A helix-borne leucine, surrounded by side chains from CDR1 and CDR2 of a nanobody, marks the site examined here on a putative ABC transport system ATP-binding protein from Microbacterium. Every structure and outcome below reflects a model's prediction of the interface, not a laboratory measurement.

Target sequence: MTTSLITARGITRAYRSPAGAQTVVLDDVDLEIEAGSFTCLTGPSGSGKSTLLHCLSGLDRPDRGRVRFDGVDLGELDDRRASRLRRERMGFVFQHADFLDELSVGENVLLPVLARRGAAARGTRRWVDALFERLGVGHVRDSRPAALSGGERQRAGICRALVNRPDVVFADEPTGALHRDAADAVVELFAELHRGGTTVVLVTHDPVVAERAGTRHHLLDGRLDAVR

Starting nanobody: AVQLQASGGGFVQPGGSLRLSCAASGFTDSIYLLGWFRQAPGKEREFVSAISSTGDSLYYADSVKGRFTISRDNSKNTVYLQMNSLRAEDTATYYCAAIRFPWSSSPDERVYWGQGTQVTVSS

Predicted structure:
Amino acid sequence: MTTSLITARGITRAYRSPAGAQTVVLDDVDLEIEAGSFTCLTGPSGSGKSTLLHCLSGLDRPDRGRVRFDGVDLGELDDRRASRLRRERMGFVFQHADFLDELSVGENVLLPVLARRGAAARGTRRWVDALFERLGVGHVRDSRPAALSGGERQRAGICRALVNRPDVVFADEPTGALHRDAADAVVELFAELHRGGTTVVLVTHDPVVAERAGTRHHLLDGRLDAVR
Amino acid sequence: AVQLQASGGGFVQPGGSLRLSCAASGFTDSIYLLGWFRQAPGKEREFVSAISSTGDSLYYADSVKGRFTISRDNSKNTVYLQMNSLRAEDTATYYCAAIRFPWSSSPDERVYWGQGTQVTVSS
């Protein structure tokens, strides 16, 4: 029996424009993410894909509905506990790898380790070294982020997302700024993570990327299509 | 809101010492590094030193290793930078910073910067 890692029920999210008009971005969305799955959320630009991903991870709070992560209702966590959950259990890859330009790539990748309470886990250095080797960015470890190609930035961002060995990695348009060959390499890395047991939730408008996922959901006008 | 107040800058002769303080208020568990950066006239801001929210991990730029020591008083959310054996090239405005995890919001919300404190090393 497959166990859901994330359950979302009745997720509704709306925003007001400066003119006071309300735009409903998510409208009564239900979704389950199975542990160990590779799930892709697709849809046109503006369909609410990123908003849904942010609600699933607790980065955004829905106006209605509930999201549970590993049985924990995210809506019942205060900011402190929500931040700790994200820090310890979740990894994030964004379309723009948001590195701090004042730190080296290696220092940026280690930031989530520094946020954990207690002594650094034994073997963290070996794990980080292995991540850099596996993802092919060891040669830029001491560089500033500005020196990296787009593909290198995204691979280093994946290193950062994995450093605390999360239960789930959320990726928001992780290949949107990459040409085809670099995009394919990055998607293959997510597929490898999935085969290694990591839950992957990926948002994209690119159908070629979406075909790599085991489960696909299409979002249109704030609603998910019926499950196939 | 997170507020950072840096103090302790001043004039010192080469070889001298200064101690900078950075008091943080409005701190949340999402802040996981407190640290120091510096900017000399005409140069980019550069990393100096950082300490984890737990105090377990200390980081130093190569240019200051062995001369600067970062420490933290967790009861006061205050970070100190003890600067010894100061050199002319250490002259800069020193900024305290708090780094937030996760990188989930706009870039403007990932780092909180304090006001700078001037350190001048001159004979």
């Amino acid at each position: 029996m497959t166990t859901s890692l994330i359950t979302a029920r009745g997720i509704t999210r709306a925003y007001r424009s400066p003119a006071g008009a309300q735009t409903v971005v998510l409208d009564d969305v239900d979704l389950e993410i199975e542990a160990g799955s590779f799930t892709c959320l697709t849809g046109p630009s503006g369909s609410g894909k990123s908003t849904l991903l942010h609600c699933l991870s607790g980065l955004d709070r829905p106006d209605r509905g509930r999201v549970r992560f590993d049985g924990v209702d995210l809506g019942e966590l205060d900011d402190r506990r929500a931040s700790r959950l994200r820090r310890e259990r979740m990894g994030f890859v964004f379309q723009h790898a948001d590195f701090l330009d004042e730190l080296s790539v290696g220092e940026n990748v280690l930031l989530p380790v520094l946020a954990r309470r207690g002594a650094a886990a034994r073997g963290t250095r070996r794990w980080v070294d292995a991540l850099f080797e596996r993802l092919g960015v060891g040669h830029v470890r001491d560089s500033r982020p500005a020196a990296l190609s787009g593909g290198e930035r995204q691979r280093a961002g994946i290193c950062r997302a994995l450093v605390n060995r999360p239960d789930v990695v959320f990726a928001d348009e992780p290949t949107g700024a990459l040409h085809r060959d670099a995009a394919d390499a990055v998607v293959e890395l997510f597929a490898e993570l999935h085969r290694g047991g990591t839950t992957v939730v990926l948002v994209t408008h690119d159908p070629v990327v979406a075909e790599r996922a085991g489960t696909r959901h299409h979002l249109l006008d704030g609603r998910l299509d019926a499950v196939r | 809101a997170v507020q950072l107040q840096a103090s302790g800058g001043g004039f010192v002769q080469p070889g001298g010492s200064l101690r900078l303080s950075c008091a943080a208020s409005g701190f949340t568990d999402s802040i996981y590094l407190l640290g120091w950066f510096r900017q000399a006239p005409g140069k980019e801001r550069e990393f100096v030193s950082a300490i984890s929210s737990t105090g377990d991990s200390l980081y130093y730029a190569d240019s200051v290793k062995g001369r600067f020591t970062i420490s933290r008083d967790n009861s006061k959310n205050t970070v100190y930078l003890q600067m010894n054996s100061l050199r002319a090239e250490d002259t800069a405005t020193y900024y305290c910073a708090a780094i937030r995890f996760p990188w989930s919001s706009s870039p403007d919300e990932r780092v909180y910067w304090g006001q700078g404190t001037q350190v001048t090393v001159s004979s």

Numbering runs sequentially along each chain, not by an antibody scheme. The leucine is target Leu114, contacted by binder Leu33, Ser52, Ser57 and Tyr59. The binder's framework residues Phe37, Phe47 and Trp113 together cover target Glu102 and Leu103, while its CDR3 reaches target Asp98, Leu100 and Pro112. Each variant mutates the incumbent, the best binder design so far, and is compared with it.

## Variant 1: position 101

The mutation p.Phe101Val gives a better predicted binder. In CDR3, the phenylalanine rests against target Pro112, whereas valine meets target Leu111 and Ala115, suggesting that a compact aliphatic group suits this nonpolar patch. Binder Tyr59 also gains a hydrogen bond to target Glu107, although binder Asp29, Tyr32 and Leu33 lose their packing against target Arg80, Ala115 and Leu111, respectively. Val101 is carried forward.

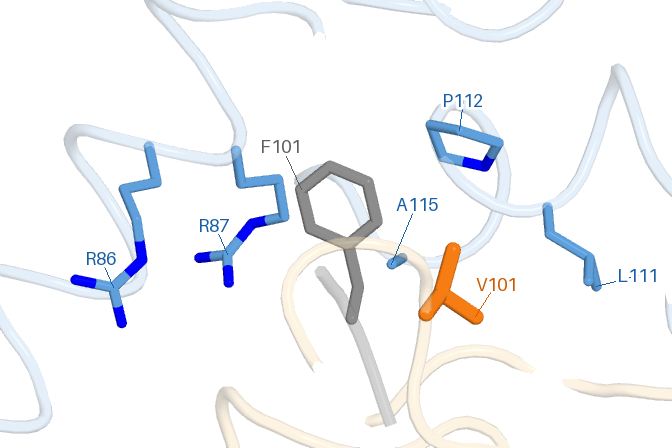
The p.Phe101Val site, with the old side chain gray, the new one orange, and target Arg86, Arg87, Leu111, Pro112 and Ala115 blue. Dashes in these pictures mark polar contacts in a single prediction; some don't hold up in repeat predictions, and the text doesn't count them.

## Variant 2: position 99

The p.Ile99Ser variant is predicted to bind the target far worse than the incumbent. Ile99 in CDR3 only grazes target Leu111, yet with serine the model cannot place the binder reliably. So faint a contact hardly explains the loss; the isoleucine's hydrophobic bulk may instead support the loop. Ile99 stays.

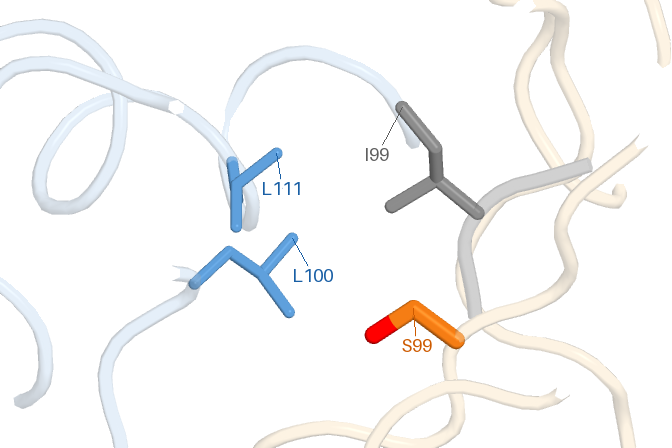
The p.Ile99Ser site with target Leu100 and Leu111.

## Variant 3: positions 59 and 99

With p.Tyr59Arg + p.Ile99Thr introduced, predicted affinity falls sharply. Tyr59 in CDR2 lies against target Glu107 and Leu114 and hydrogen-bonds to the glutamate, while the variant has no dependable binding geometry. Arginine could complement that charge but lacks the ring, and threonine again makes binder position 99 smaller and more polar. Either could be responsible, and neither is kept.

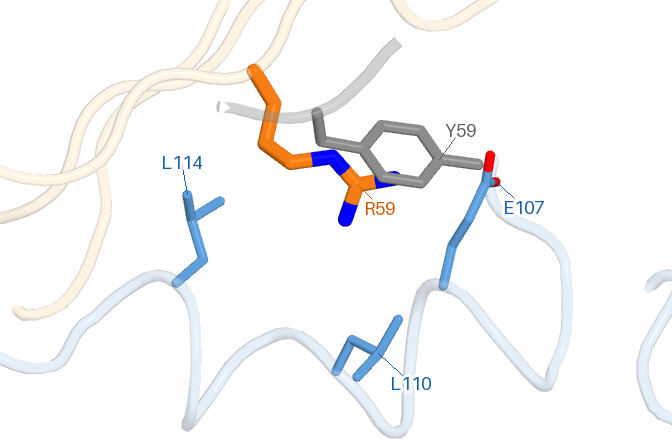
The p.Tyr59Arg site with target Glu107, Leu110 and Leu114.

## Variant 4: positions 52 and 101

The p.Ser52Thr + p.Val101Met variant is expected to bind much more loosely than the incumbent. Binder Ser52 brushes target Leu114, and binder Val101 sits against target Leu111 and Ala115. After mutation, no convincing complex emerges. Both replacements are larger, so crowding is plausible, though it cannot be assigned to either. The incumbent stands.

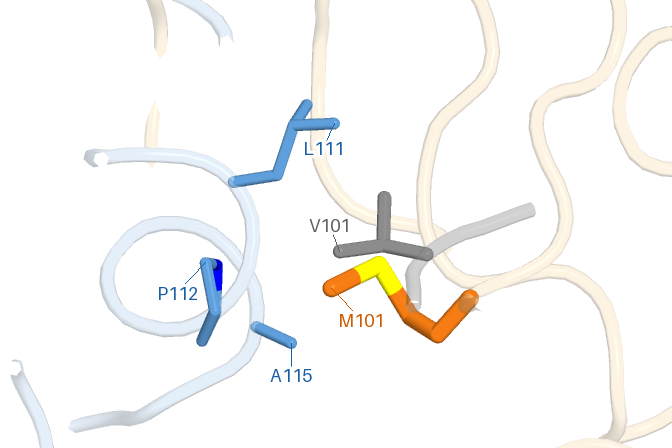
The p.Val101Met site with target Leu111, Pro112 and Ala115.

## Variant 5: positions 33 and 111

Computed affinity after p.Leu33Thr + p.Val111Gly is greatly reduced. Leu33 in CDR1 meets target Leu114, and Val111 in CDR3 meets target Leu100, but the variant's placement is uncertain. Threonine offers less hydrocarbon, while glycine removes a side chain and frees the backbone, so both hydrophobic contacts may suffer. The pair is dropped.

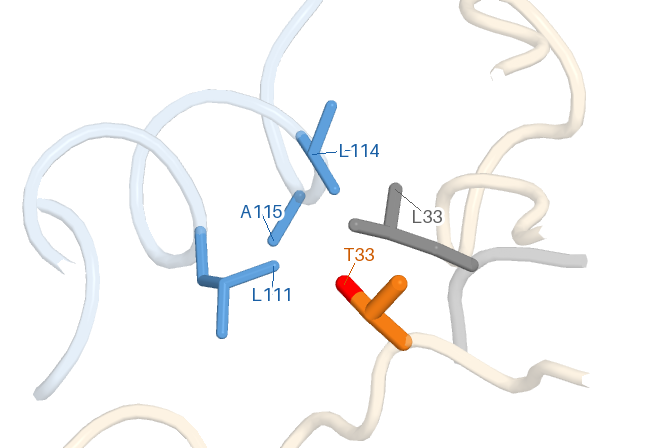
The p.Leu33Thr site with target Leu111, Leu114 and Ala115.

## Variant 6: positions 30 and 53

According to the model, p.Ser30Met + p.Ser53Glu likely enhances binding. Ser30 in CDR1 skims target Arg80, whereas methionine makes no persistent contact, and neither serine nor glutamate engages the target steadily from CDR2 position 53. Binder Ile31, however, gains packing against target Arg87. Direct contacts of the mutated residues do not explain the gain; a shift in CDR1 or attraction to the site's arginines might. Both mutations join the incumbent.

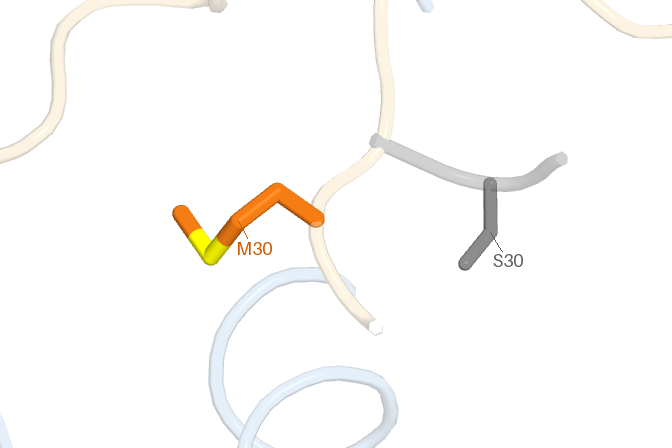
The p.Ser30Met site, with the old binder laid onto the new pose and no target residue close enough to draw.

## Variant 7: positions 29 and 110

The pair p.Asp29Phe + p.Arg110His gives a far worse predicted binder. Binder Asp29 lies against target Asp79. Binder Arg110 forms a salt bridge with target Asp98, hydrogen-bonds to its backbone, and leans on it and target Leu100. The variant yields no trustworthy arrangement. Histidine, shorter and mostly neutral, may replace arginine poorly, but the bulky phenylalanine could also contribute. Neither is retained.

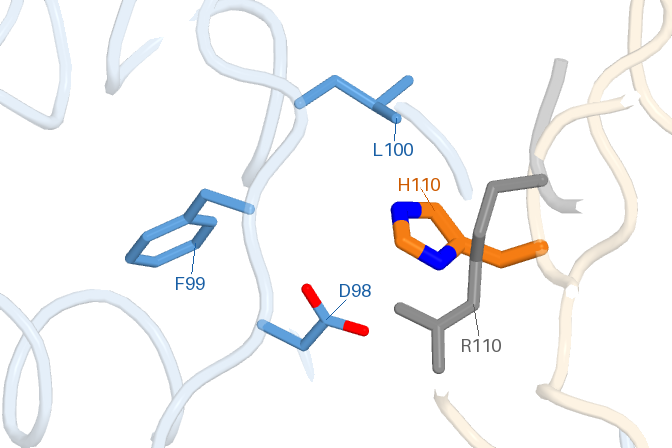
The p.Arg110His site with target Asp98, Phe99 and Leu100.

## Variant 8: position 110

The p.Arg110Lys variant is modelled as about as good a binder as the incumbent. Lysine preserves the salt bridge to target Asp98 and the packing against it and target Leu100, but loses the backbone hydrogen bond. That bond therefore seems dispensable when a long, positive side chain remains. The incumbent keeps Arg110.

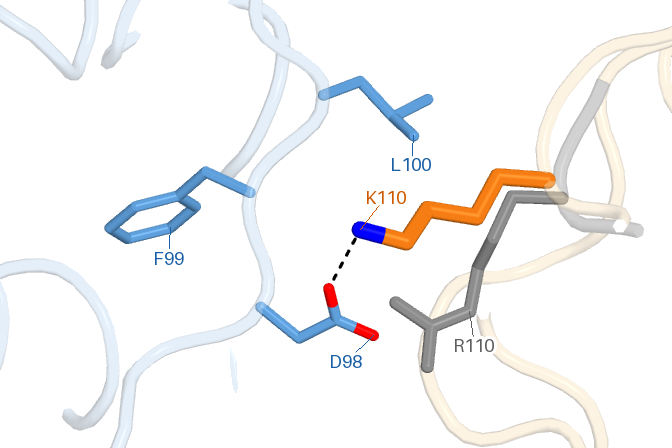
The p.Arg110Lys site with target Asp98, Phe99 and Leu100.

## Variant 9: positions 31 and 105

With p.Ile31Thr + p.Ser105Pro introduced, predicted affinity holds roughly steady. Binder Ile31 rests against target Arg80 and Arg87; threonine keeps only the latter and adds a hydrogen bond to it, perhaps an even exchange. Binder position 105 remains peripheral, grazing target His54 and Leu59 as serine, and target Leu59 and Asp98 as proline. The incumbent is unchanged.

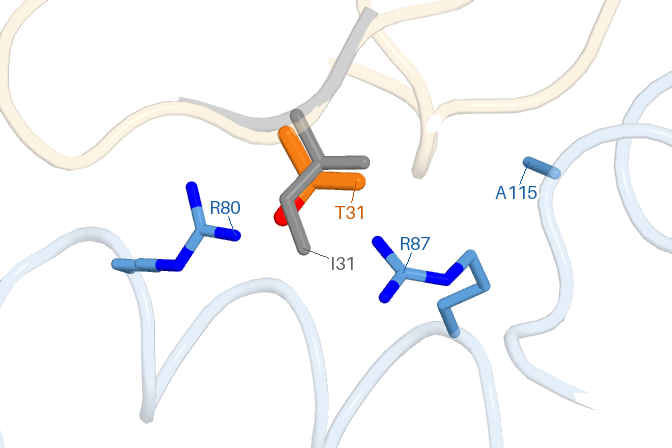
The p.Ile31Thr site with target Arg80, Arg87 and Ala115.

## Variant 10: positions 104 and 110

The p.Ser104Val + p.Arg110Tyr variant is expected to bind about on par with the incumbent. Binder Ser104 lightly touches target Leu59, Phe94 and Asp98, and valine brushes the last two. Tyrosine gives up arginine's interactions with target Asp98, but stays against target Leu100 and hydrogen-bonds to target Arg160. The salt bridge thus appears replaceable, at least in this pairing. Neither mutation is adopted.

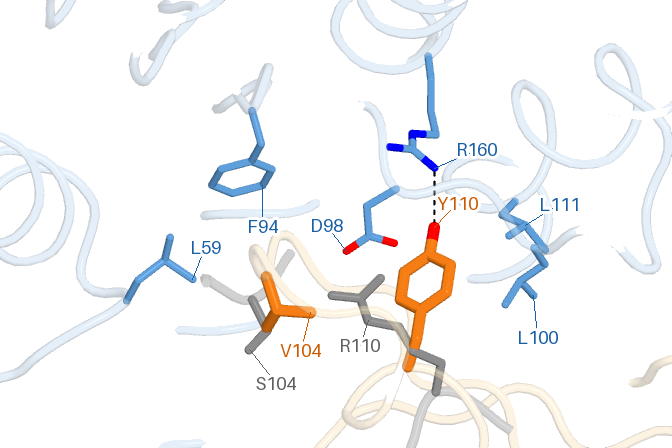
The p.Ser104Val + p.Arg110Tyr sites with target Leu59, Phe94, Asp98, Leu100, Leu111 and Arg160.

## Variant 11: positions 29 and 101

Computed affinity after p.Asp29Phe + p.Val101Phe is reduced. In the incumbent, Asp29 meets target Asp79, and Val101 meets target Arg87 and Ala115. Neither phenylalanine holds a stable contact, and binder Ile31 and Trp103 lose their packing against target Arg87. This agrees with a preference for compactness at position 101, although position 29 may share the cost. Both mutations are set aside.

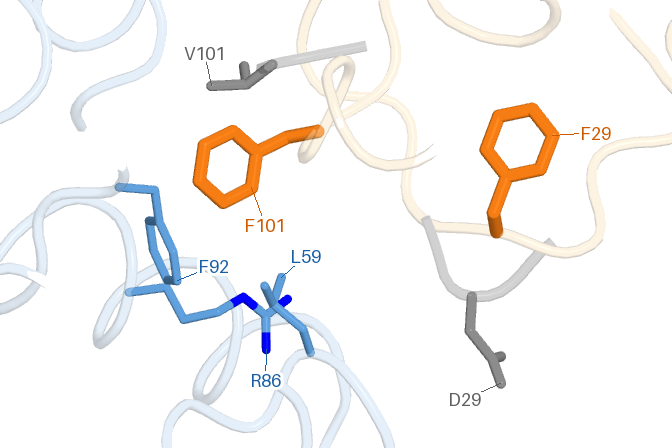
The p.Asp29Phe + p.Val101Phe sites with target Leu59, Arg86 and Phe92, the old binder laid onto the new pose.

## Variant 12: positions 29 and 56

According to the model, p.Asp29Gln + p.Asp56Asn likely diminishes binding severely. Binder position 29 exchanges contact with target Asp79 for a glancing touch on target Arg80. Asp56 in CDR2 sits against target Gly118 and hydrogen-bonds to its backbone, whereas asparagine scarcely reaches it. New packing between binder Arg45 and target Glu102 does not compensate. The lost bond, or reduced negative charge facing an arginine-rich surface, may be responsible. Both aspartates stay.

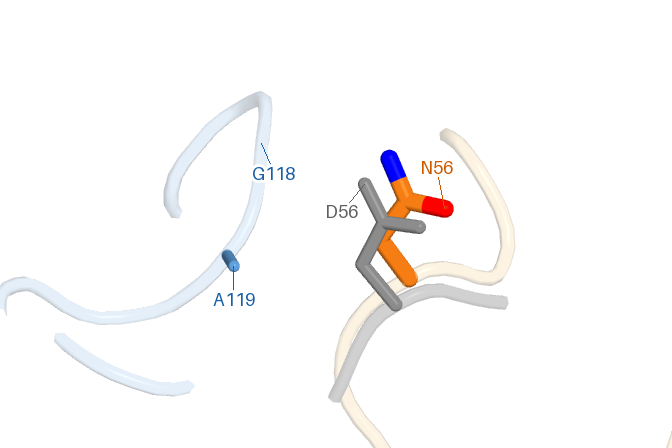
The p.Asp56Asn site with target Gly118 and Ala119.

## Variant 13: positions 107 and 111

The pair p.Pro107Val + p.Val111Ile gives a better predicted binder. Binder position 107 has no lasting target contact in either form. Isoleucine preserves valine's contact with target Leu100 and extends to target Glu102, while binder Arg110 loses packing against target Asp98. The extra carbon plausibly fills the interface better, though removing proline could also relax CDR3. Both mutations are carried forward.

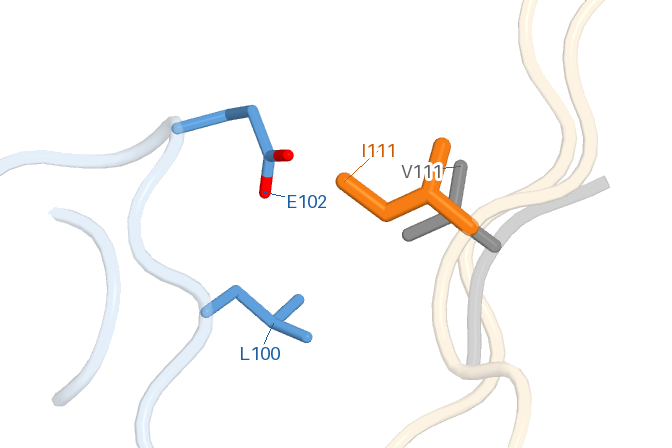
The p.Val111Ile site with target Leu100 and Glu102.

## Variant 14: positions 33 and 56

The p.Leu33Thr + p.Asp56Gly variant is predicted to bind far worse than the incumbent. Threonine, like leucine, contacts target Leu114. Glycine loses aspartate's hydrogen bond to target Gly118 and merely skims target Gly118, Ala119 and Ala120. Binder Ser57 gains a hydrogen bond to the backbone of target Ala120, and binder Tyr59 meets target Leu110, but these apparently cannot offset the missing aspartate, the smaller residue at 33, or both. The pair is rejected.

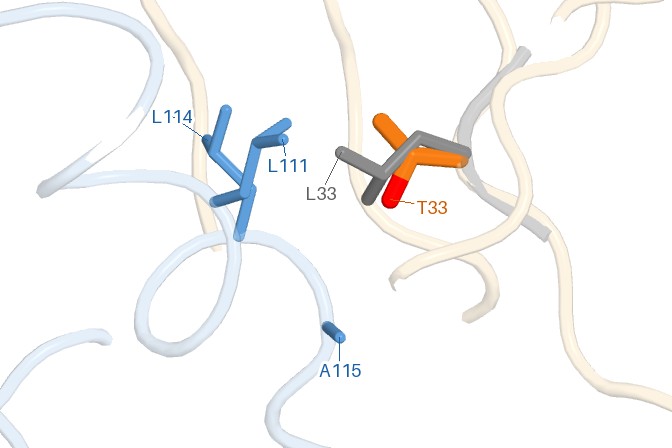
The p.Leu33Thr site with target Leu111, Leu114 and Ala115.

## The resulting interface

The best design overall is variant 13, which carries p.Ser30Met + p.Ser53Glu + p.Phe101Val + p.Pro107Val + p.Val111Ile. Its interface is confidently modelled, and its predicted binding is far better than that of the start.

Final nanobody: AVQLQASGGGFVQPGGSLRLSCAASGFTDMIYLLGWFRQAPGKEREFVSAISETGDSLYYADSVKGRFTISRDNSKNTVYLQMNSLRAEDTATYYCAAIRVPWSSSVDERIYWGQGTQVTVSS

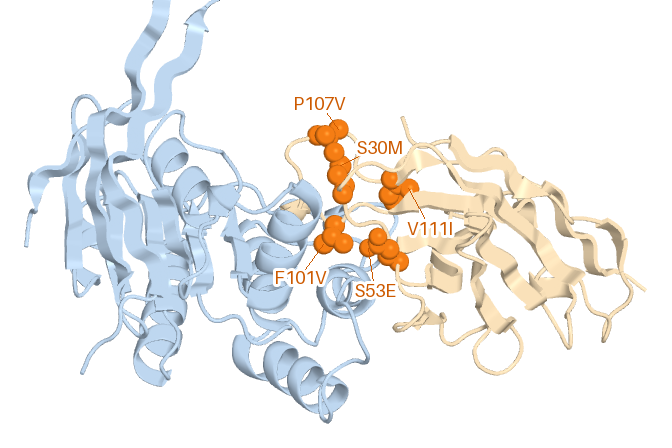
The whole final complex, with the target pale blue, the binder pale orange, and side chains that differ from the start as orange spheres.

The predictions favor a hydrophobic center with closely fitted side chains: compact Val101 against target Ala115, aliphatic Ile111 against target Leu100 and Glu102, and Leu33 and aromatic Tyr59 around target Leu114. The binder's framework aromatics cover target Glu102 and Leu103, and its Trp103 lies against target Arg86, Arg87, Phe92 and Pro112, although no variant tests these binder residues.

Around that center, the favored design offers polar partners. Binder Asp56 bonds to the backbone of target Gly118, and binder Glu53 and Glu44 form salt bridges with target Arg80 and Arg144, respectively. Binder position 110 accepts side chains that reach target Leu100 and make a polar contact, whether arginine, lysine or, alongside Val104, tyrosine.

The predictions disfavor serine at binder position 99 and phenylalanine at 101. On the weaker evidence of paired mutations, they also discourage shrinking binder Leu33 or residue 111, and replacing binder Asp56, Tyr59 or Asp29, even though the last sits near the like charge of target Asp79.